# Mutating an antibody Fv against a TusD homolog

The target, the sulfurtransferase TusD homolog from Haemophilus influenzae: MRYVIAVKSPIYGKQGAFLAYQFAESLIKKEHEISQIFFFQDGVSNGNALVYPANDEVNLQKHWQMFSITYNVPLHLCVAASQRRGVVDNLTTPTTAHYNLAEGFTIAGLGEFIAASLNADRVITL

The starting antibody Fv: VH: QVQLVQSGAEVKKPGASVKVSCKGSGYTFTDHNLHWVRQAPGQRLEWIGEILIDFGLGKYNQKFKGRVTLTVDISASTAYMELSSLRSEDTAVYYCAREGFPLSGLLYFDIWGQGTLVTVSS VL: DVVMTQSPLSLPVTPGEPASISCRSSQSLLESDGNNRLNWYLQKPGQSPQLLIYGASNRASGVPDRFSGSGSGTDFTLKISRVEAEDVGVYYCMQTIQKPYTFGQGTKVEIK

Folding the sequences together gives this model.
């Protein structure tokens, strides 16, 4: 089956993003297809290179990056949510020399997510 | 307790529209997608469509595409189904139903609204 | 569309006796993950449907263990080990392998 996974949980401090990662890995291992992982609301912290795990937390951002490379699954951050929460790349912020978008993540508009969701068998939000 | 409460019964003439509401309570409304299902008298249940609550995105059974619109008001924890160009064969009980917890990877409806009877007659 | 066919359509039962309901699909409901996209619902008289079984064999929360689901692919069975008076109503199977999701005709279980 074809899935889109939408993640609204922050990378740390709550379990939702870690559960989303485990679910994504399980889907791939069971030969399902994932069109993209879409991070929105507080979920955009998953793509913030300046957010670090506590001593007792897994480096989930590294796990997302390895997952995306291994299985060729795009990691997209919502433009509006990123702007509101200070996740910045050099493409959507015309005036700054600084950006904190983690490698392997892309800031993307809602239109691409909507198209993927319309073509998916399931859209799962966590 | 988790529940879905629907608006009351409606009587409509052919060609009119109807809008049925479904209010969720006892859970975080944005954590579950909602589906709409109808049951005409003496007939089987029929899936109408679903709405992705966080995105207000409706996905429809092709049979109803063009006549049905699914919407949501997140601040009111309420979803809506609007069916236009009503015909006598649209007389049915209309249900909203909540998707169960997604981590199994299985789709099922764990909570149903009480149903809304829509009667279409001249 | 996937066609779901239930049998029997009417099932009179004696309380304390077992009951069995069959559901057949026009195509396989089994996915590559080993799970069957088949659910069972009960609609008691005057009530909305309620979930009994999901994924062919998983009992929903609060469903008594006298209900069990089995089968794979295109053929599925719901069993009630000992029917109670509260089990009367119409039982529906539902496929979720592809849209539009479709239901069986229903099996009316009633006390004879």
């Amino acid at each position: 089956m074809r899935y889109v996974i939408a993640v609204k949980s922050p990378i740390y401090g709550k379990q939702g993003a870690f559960l989303a990662y485990q679910f994504a890995e399980s889907l791939i291992k069971k030969e399902h297809e994932i069109s993209q992982i879409f991070f929105f609301q507080d979920g955009v912290s998953n793509g913030n290179a300046l957010v670090y795990p506590a001593n007792d937390e897994v480096n989930l951002q590294k796990h997302w990056q390895m997952f995306s490379i291994t299985y060729n699954v795009p990691l997209h951050l919502c433009v509006a949510a990123s702007q509101r929460r200070g996740v910045v790349d050099n493409l959507t912020t015309p005036t700054t020399a600084h950006y904190n978008l983690a490698e392997g993540f892309t800031i993307a508009g809602l239109g691409e997510f909507i198209a993927a969701s319309l073509n998916a068998d399931r859209v799962i939000t966590l | 307790q988790v529940q879905l409460v629907q608006s009351g019964a409606e009587v409509k003439k052919p060609g009119a529209s109807v809008k049925v509401s479904c209010k969720g309570s006892g859970y975080t409304f944005t954590d579950h997608n909602l589906h709409w299902v109808r049951q005409a008298p003496g007939q089987r249940l029929e899936w109408i469509g679903e709405i992705l609550i966080d995105f207000g995105l409706g996905k429809y059974n092709q049979k109803f595409k063009g006549r049905v619109t699914l919407t949501v008001d997140i601040s009111a924890s309420t979803a809506y189904m609007e069916l236009s160009s009503l015909r006598s064969e649209d007389t049915a009980v209309y249900y909203c139903a909540r998707e169960g917890f997604p981590l199994s990877g299985l789709l099922y409806f764990d909570i149903w609204g009480q149903g809304t009877l829509v009667t279409v007659s001249s | 569309d996937v066609v779901m066919t239930q049998s029997p359509l009417s099932l009179p039962v004696t309380p304390g006796e077992p009951a069995s309901i069959s559901c057949r699909s026009s195509q396989s409901l089994l996915e590559s993950d080993g799970n069957n996209r088949l659910n069972w619902y009960l609609q008691k008289p005057g009530q909305s449907p309620q979930l009994l079984i999901y994924g062919a064999s998983n009992r929903a929360s609060g469903v008594p263990d006298r209900f069990s689901g089995s089968g794979s692919g295109t053929d599925f069975t719901l069993k009630i080990s000992r029917v109670e008076a509260e089990d009367v109503g119409v039982y529906y199977c539902m496929q979720t392998i592809q849209k539009p999701y479709t239901f069986g005709q229903g099996t009316k279980v009633e006390i004879k």

The site spans the target's C-terminal strand (R122 to T125), a hydrophobic patch around F38, F40 and F113 near K8, and a helix bearing L19, F23, L27 and K30. Binder residues are marked heavy or light, all others belong to the target, and numbering is sequential along each chain. All structures and binding outcomes here are computed predictions, not assay results.

## Trial 1: heavy L107A

What does shortening this CDR-H3 leucine do? With heavy L107A, predicted affinity falls. Leucine rests against target R122, which alanine hardly reaches, and the salt bridge from heavy E99 to R122 disappears. The leucine probably helps position the arginine.

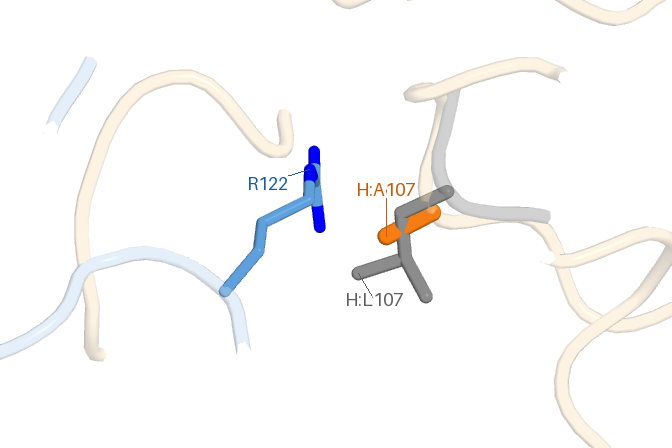
Heavy L107A beside target R122, with the old side chain gray, the new one orange and the target blue. Here and below, any dashes link polar atoms that lie close in one sampled model; the text follows the consensus of the predictions, so the two can differ.

## Trial 2: heavy G105M/L107A

What if heavy G105M accompanies that alanine? The pair matches the starting design in silico. Methionine keeps glycine's backbone hydrogen bonds to target Y3 and R122 and adds packing against F23, S26, L27 and K30. Since alanine alone is costly, this helix contact appears to compensate. Neither mutation is kept.

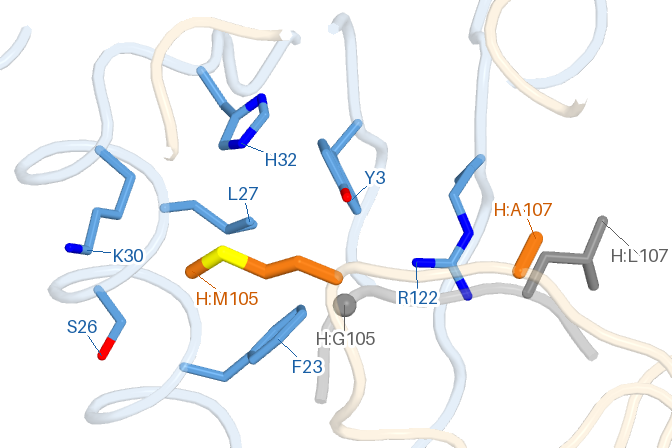
Heavy G105M/L107A with target Y3, F23, S26, L27, K30 and R122.

## Trial 3: heavy L103P/L106A

How does CDR-H3 respond to heavy L103P/L106A? The variant underperforms in silico. Heavy L103 covers target L19, F23 and L126, whereas proline finds no lasting contact. Heavy A106 gains a backbone hydrogen bond to R122, which leucine only grazed, but this seemingly cannot replace the hydrophobic packing.

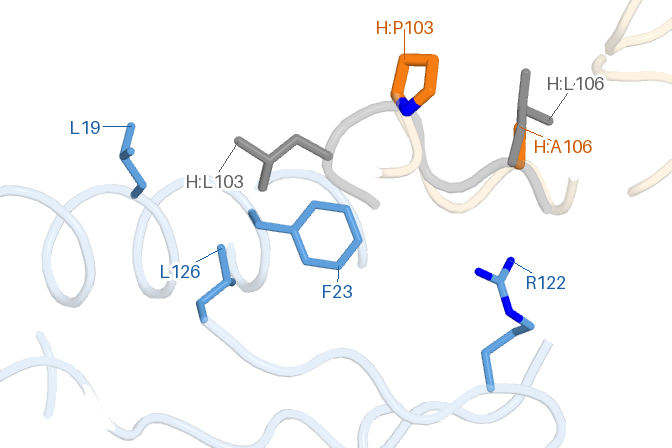
Heavy L103P/L106A with target L19, F23, R122 and L126.

## Trial 4: heavy L52M/D54I/G105L

What follows from heavy L52M/D54I/G105L, spanning CDR-H2 and CDR-H3? Predicted affinity falls sharply. Heavy M52 adds target F113 to its V123 contact, and heavy L105 reaches F23 and L27. Heavy I54 touches F40 and T125 but gives up aspartate's salt bridge to K8, which also loses its hydrogen bonds from heavy T30. Depriving that lysine of partners is a plausible cause, though no mutation is isolated.

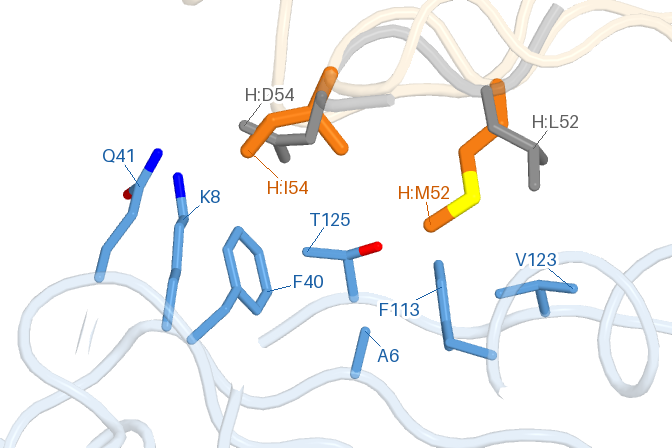
Heavy L52M/D54I with target K8, F40, F113, V123 and T125.

## Trial 5: heavy L103F

How does an aromatic ring compare with leucine here? Heavy L103F slightly underperforms in silico. Phenylalanine does not hold leucine's contacts with target L19, F23 and L126, suggesting that fit matters as well as hydrophobicity.

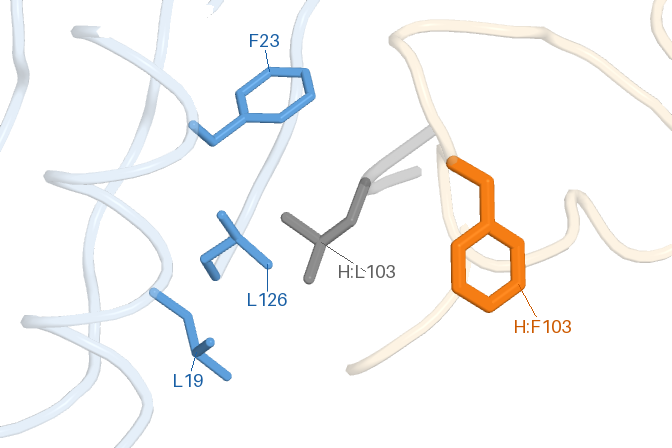
Heavy L103F with target L19, F23 and L126.

## Trial 6: light S32E

What does another acid do in CDR-L1? Predicted affinity falls with light S32E. Serine's hydrogen bond to the target K30 backbone is lost, and glutamate sits near target E31, where the two negative charges probably repel.

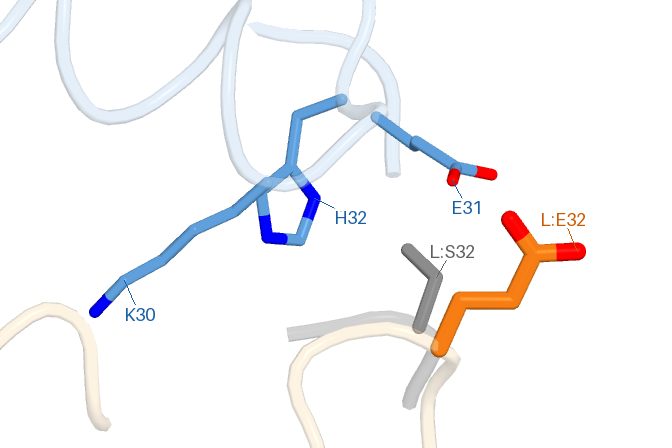
Light S32E with target K30, E31 and H32.

## Trial 7: heavy G58V and light S32D/T96F

How does heavy G58V fare with light S32D/T96F? It underperforms by a wide margin in silico. Beforehand, heavy G58 and light T96 only brush target L118 and M1, respectively, while light S32 bonds to the K30 backbone. The variant cannot be placed reliably on the target, so contacts cannot explain the loss.

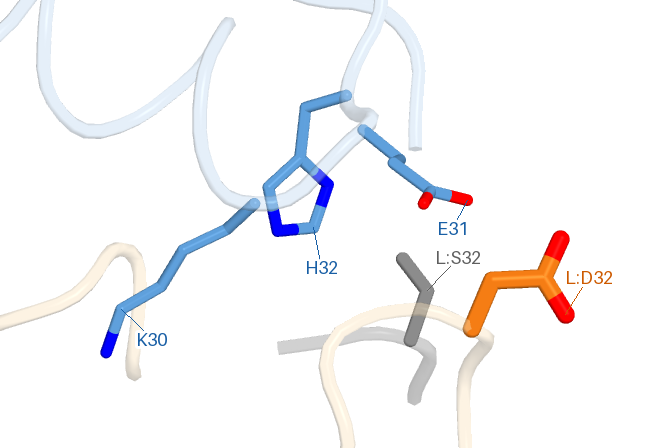
Light S32D with target K30, E31 and H32.

## Trial 8: heavy L52I and light K99M

What comes of pairing heavy L52I in CDR-H2 with light K99M in CDR-L3? Predicted affinity rises, making this the running best. Isoleucine packs against target V123 as leucine did, and heavy N33 gains a hydrogen bond to the V123 backbone. Light M99, like the lysine, hardly meets D121. A beta-branched side chain may suit the strand, but the contacts change little and neither mutation is tested alone.

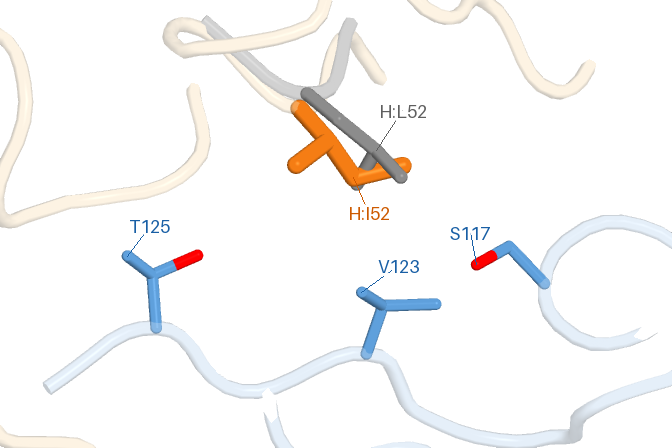
Heavy L52I with target S117, V123 and T125.

## Trial 9: heavy G105M/L107A

How does heavy G105M/L107A behave on this new background? Predicted affinity holds level, and the pair is not kept. Methionine again lies along target F23, S26, L27 and K30, where glycine offers little, and alanine now retains contact with R122. Heavy P102 loses I124, which may offset the gain.

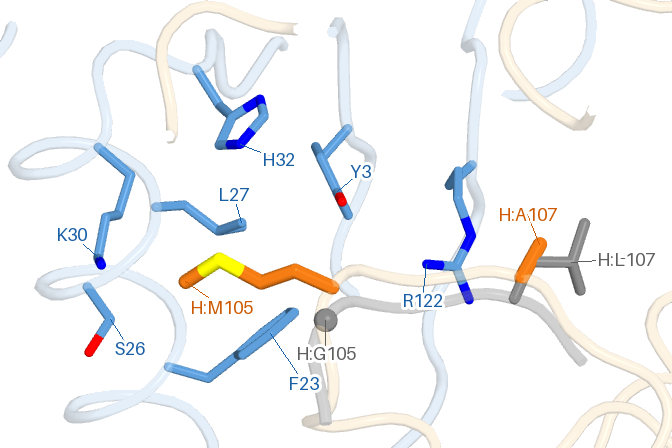
Heavy G105M/L107A with target F23, S26, L27, K30 and R122.

## Trial 10: heavy P102I

What happens when CDR-H3 exchanges its proline? Heavy P102I outperforms the running best in silico and is carried forward. Proline lay against target I124, while isoleucine merely skims F23. Neighbouring heavy F101, however, now contacts L19, F23 and I124, although heavy L103 loses L126. The benefit seems indirect, perhaps because the loop rearranges without proline's constraint.

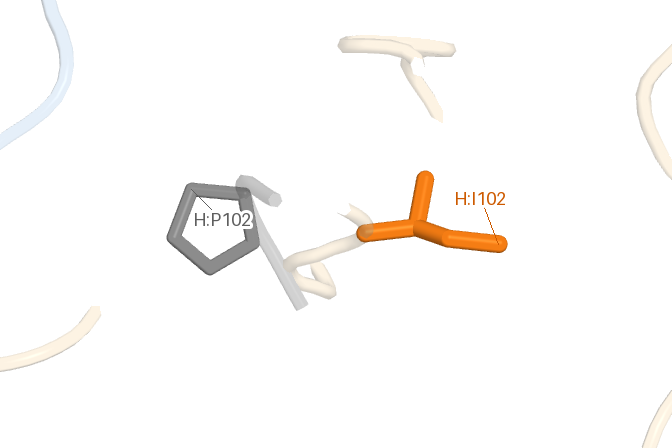
Heavy P102I, with the old binder overlaid on the new pose and no target residue near enough to draw.

## Trial 11: heavy L107A

What does heavy L107A do in this altered loop? Predicted affinity falls. Packing against target R122 fades as in trial 1, and heavy D31 loses its salt bridge to K8. The repeat suggests that leucine's reach matters.

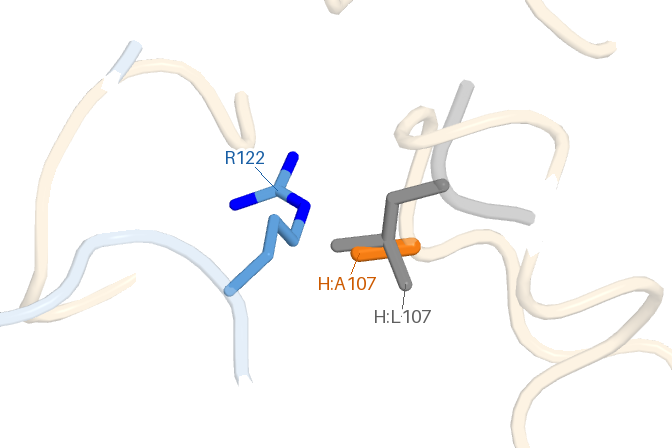
Heavy L107A beside target R122.

## Trial 12: heavy I102P/G105M and light N35L

Where does heavy I102P/G105M with light N35L lead? Predicted affinity rises slightly, and all three enter the running best. With proline restored and only skimming target I124, heavy F101 gives up its new contacts, but heavy L103 regains L126. Heavy M105 adds packing on F23, S26, L27 and K30. Light position 35 makes no stable contact either way. The methionine may supply the gain, though it is not isolated.

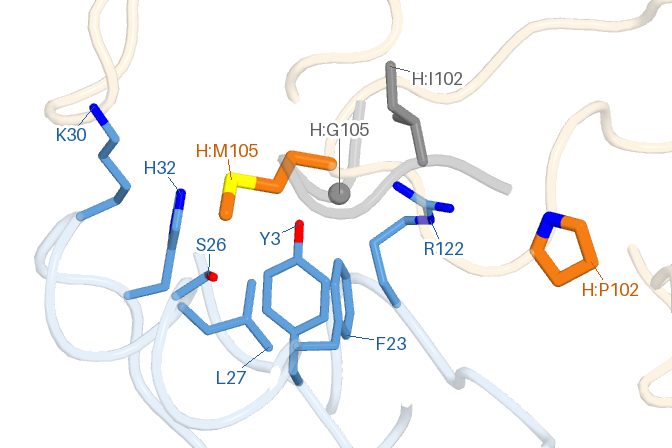
Heavy I102P/G105M with target F23, S26, L27, K30 and R122.

## Trial 13: light S32K

What about a positive charge at this position? Light S32K leaves predicted affinity about unchanged and is not kept. Lysine trades the hydrogen bond to the target K30 backbone for packing against target E31. This suggests that glutamate's earlier penalty owes more to charge than to the missing bond.

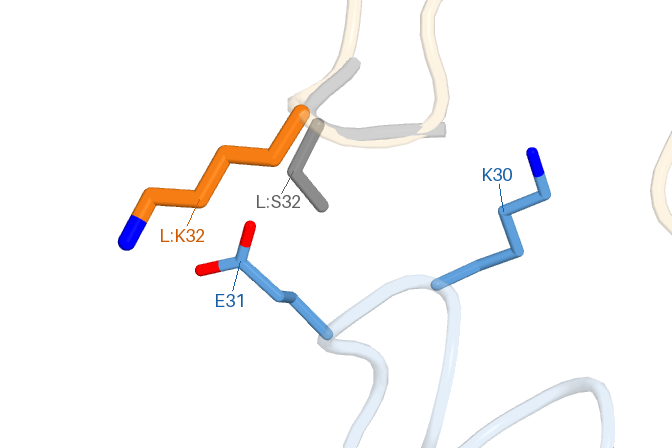
Light S32K with target K30 and E31.

## Trial 14: light T96I

What does a more hydrophobic side chain do in CDR-L3? Light T96I ties with the running best in silico and is dropped. Threonine and isoleucine both scarcely reach target M1. Heavy L107 loses its R122 contact, here without evident cost.

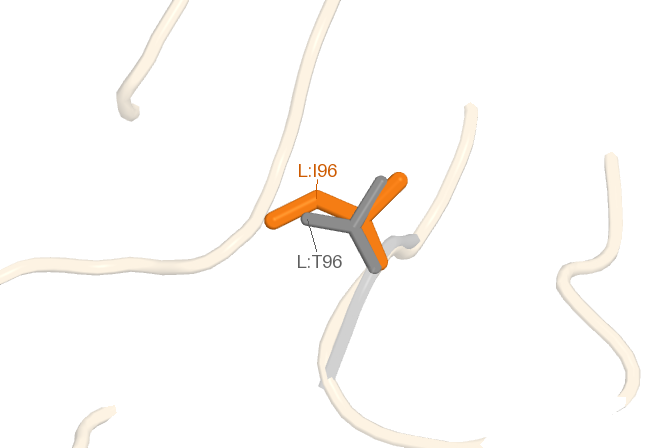
Light T96I, with no target residue near enough to draw.

## Trial 15: heavy N33Q/M105G and light R37Y

How do heavy N33Q/M105G and light R37Y add up? Predicted affinity hardly moves, so the running best stands. Glycine surrenders methionine's helix packing, heavy Q33 bonds to target T125 instead of the V123 backbone, and light Y37 keeps arginine's contact with M1. New contacts, including heavy P102 against I124, may balance the loss.

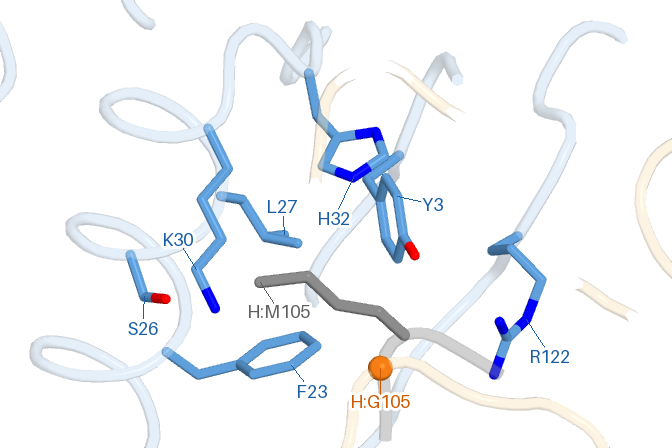
Heavy M105G with target F23, S26, L27, K30 and R122.

## Trial 16: heavy L103F and light S32P

What results when light S32P joins heavy L103F? The pair performs like the running best in silico and is not adopted. This time phenylalanine holds target F23 and L126, missing only L19, so its fit may depend on its surroundings. Proline swaps serine's bond to the K30 backbone for contact with target E31.

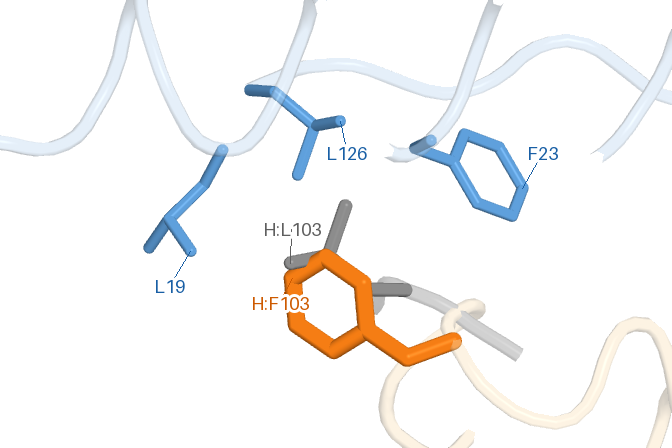
Heavy L103F with target L19, F23 and L126.

## Trial 17: heavy I52L/M105F and light R37Y

What is the effect of heavy I52L/M105F with light R37Y? Predicted affinity stays about level, and none is kept. Each replacement preserves its predecessor's packing: heavy L52 on target V123, heavy F105 on F23, S26, L27 and K30, and light Y37 on M1. The helix apparently accepts a ring as well as a flexible chain.

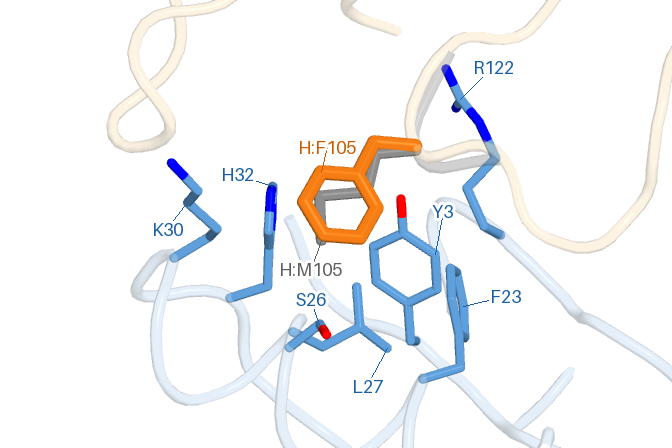
Heavy M105F with target Y3, F23, S26, L27 and K30.

## Trial 18: heavy I52V and light M99K

How does heavy I52V fare alongside light M99K? The variant draws level in silico, leaving the running best in place. Valine still contacts target V123, and lysine hydrogen-bonds to the backbone of D121, which methionine only grazed. This fits a role for beta-branching in trial 8 without proving it.

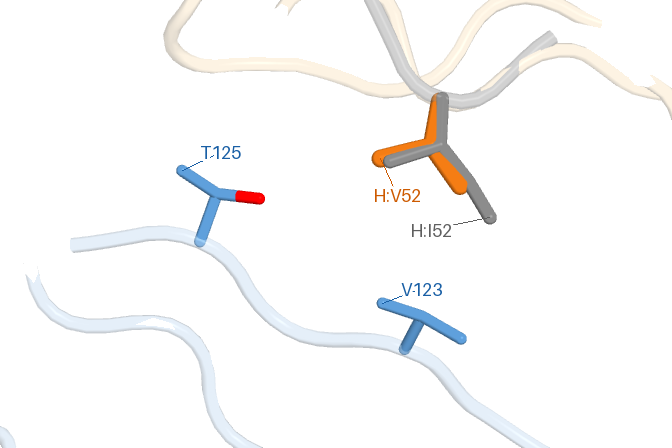
Heavy I52V with target V123 and T125.

## The resulting design

The overall best comes from trial 12 and carries heavy L52I/G105M and light N35L/K99M. It far outperforms the start in silico, and its interface is predicted with confidence.

Its sequence: VH: QVQLVQSGAEVKKPGASVKVSCKGSGYTFTDHNLHWVRQAPGQRLEWIGEIIIDFGLGKYNQKFKGRVTLTVDISASTAYMELSSLRSEDTAVYYCAREGFPLSMLLYFDIWGQGTLVTVSS VL: DVVMTQSPLSLPVTPGEPASISCRSSQSLLESDGLNRLNWYLQKPGQSPQLLIYGASNRASGVPDRFSGSGSGTDFTLKISRVEAEDVGVYYCMQTIQMPYTFGQGTKVEIK

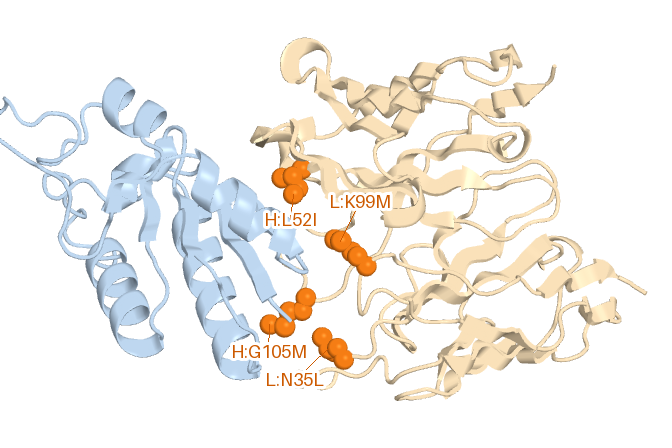
The whole final complex, with the target pale blue, the binder pale orange and side chains that differ from the start as orange spheres.

## What this target wants from a binder

The predictions favor polar partners for target K8, supplied by heavy T30, D31 and D54, beside hydrophobic packing from CDR-H2. Heavy F55 covers the patch around F38, F40 and F113, and heavy K59 bonds to the S117 and A120 backbone, though neither is varied. Heavy position 52 suits an aliphatic, possibly beta-branched, residue against V123.

In CDR-H3, they favor heavy L103 against L19, F23 and L126, and heavy L107 against R122. Methionine or phenylalanine at heavy 105 covers the helix, although glycine keeps pace in one combination. Light position 32 accepts serine, lysine or, in the pairing tried, proline.

The predictions disfavor an acid at light 32 near target E31, alanine at heavy 107 without compensation and, less certainly because other mutations accompany them, proline at heavy 103 and loss of the heavy D54 charge.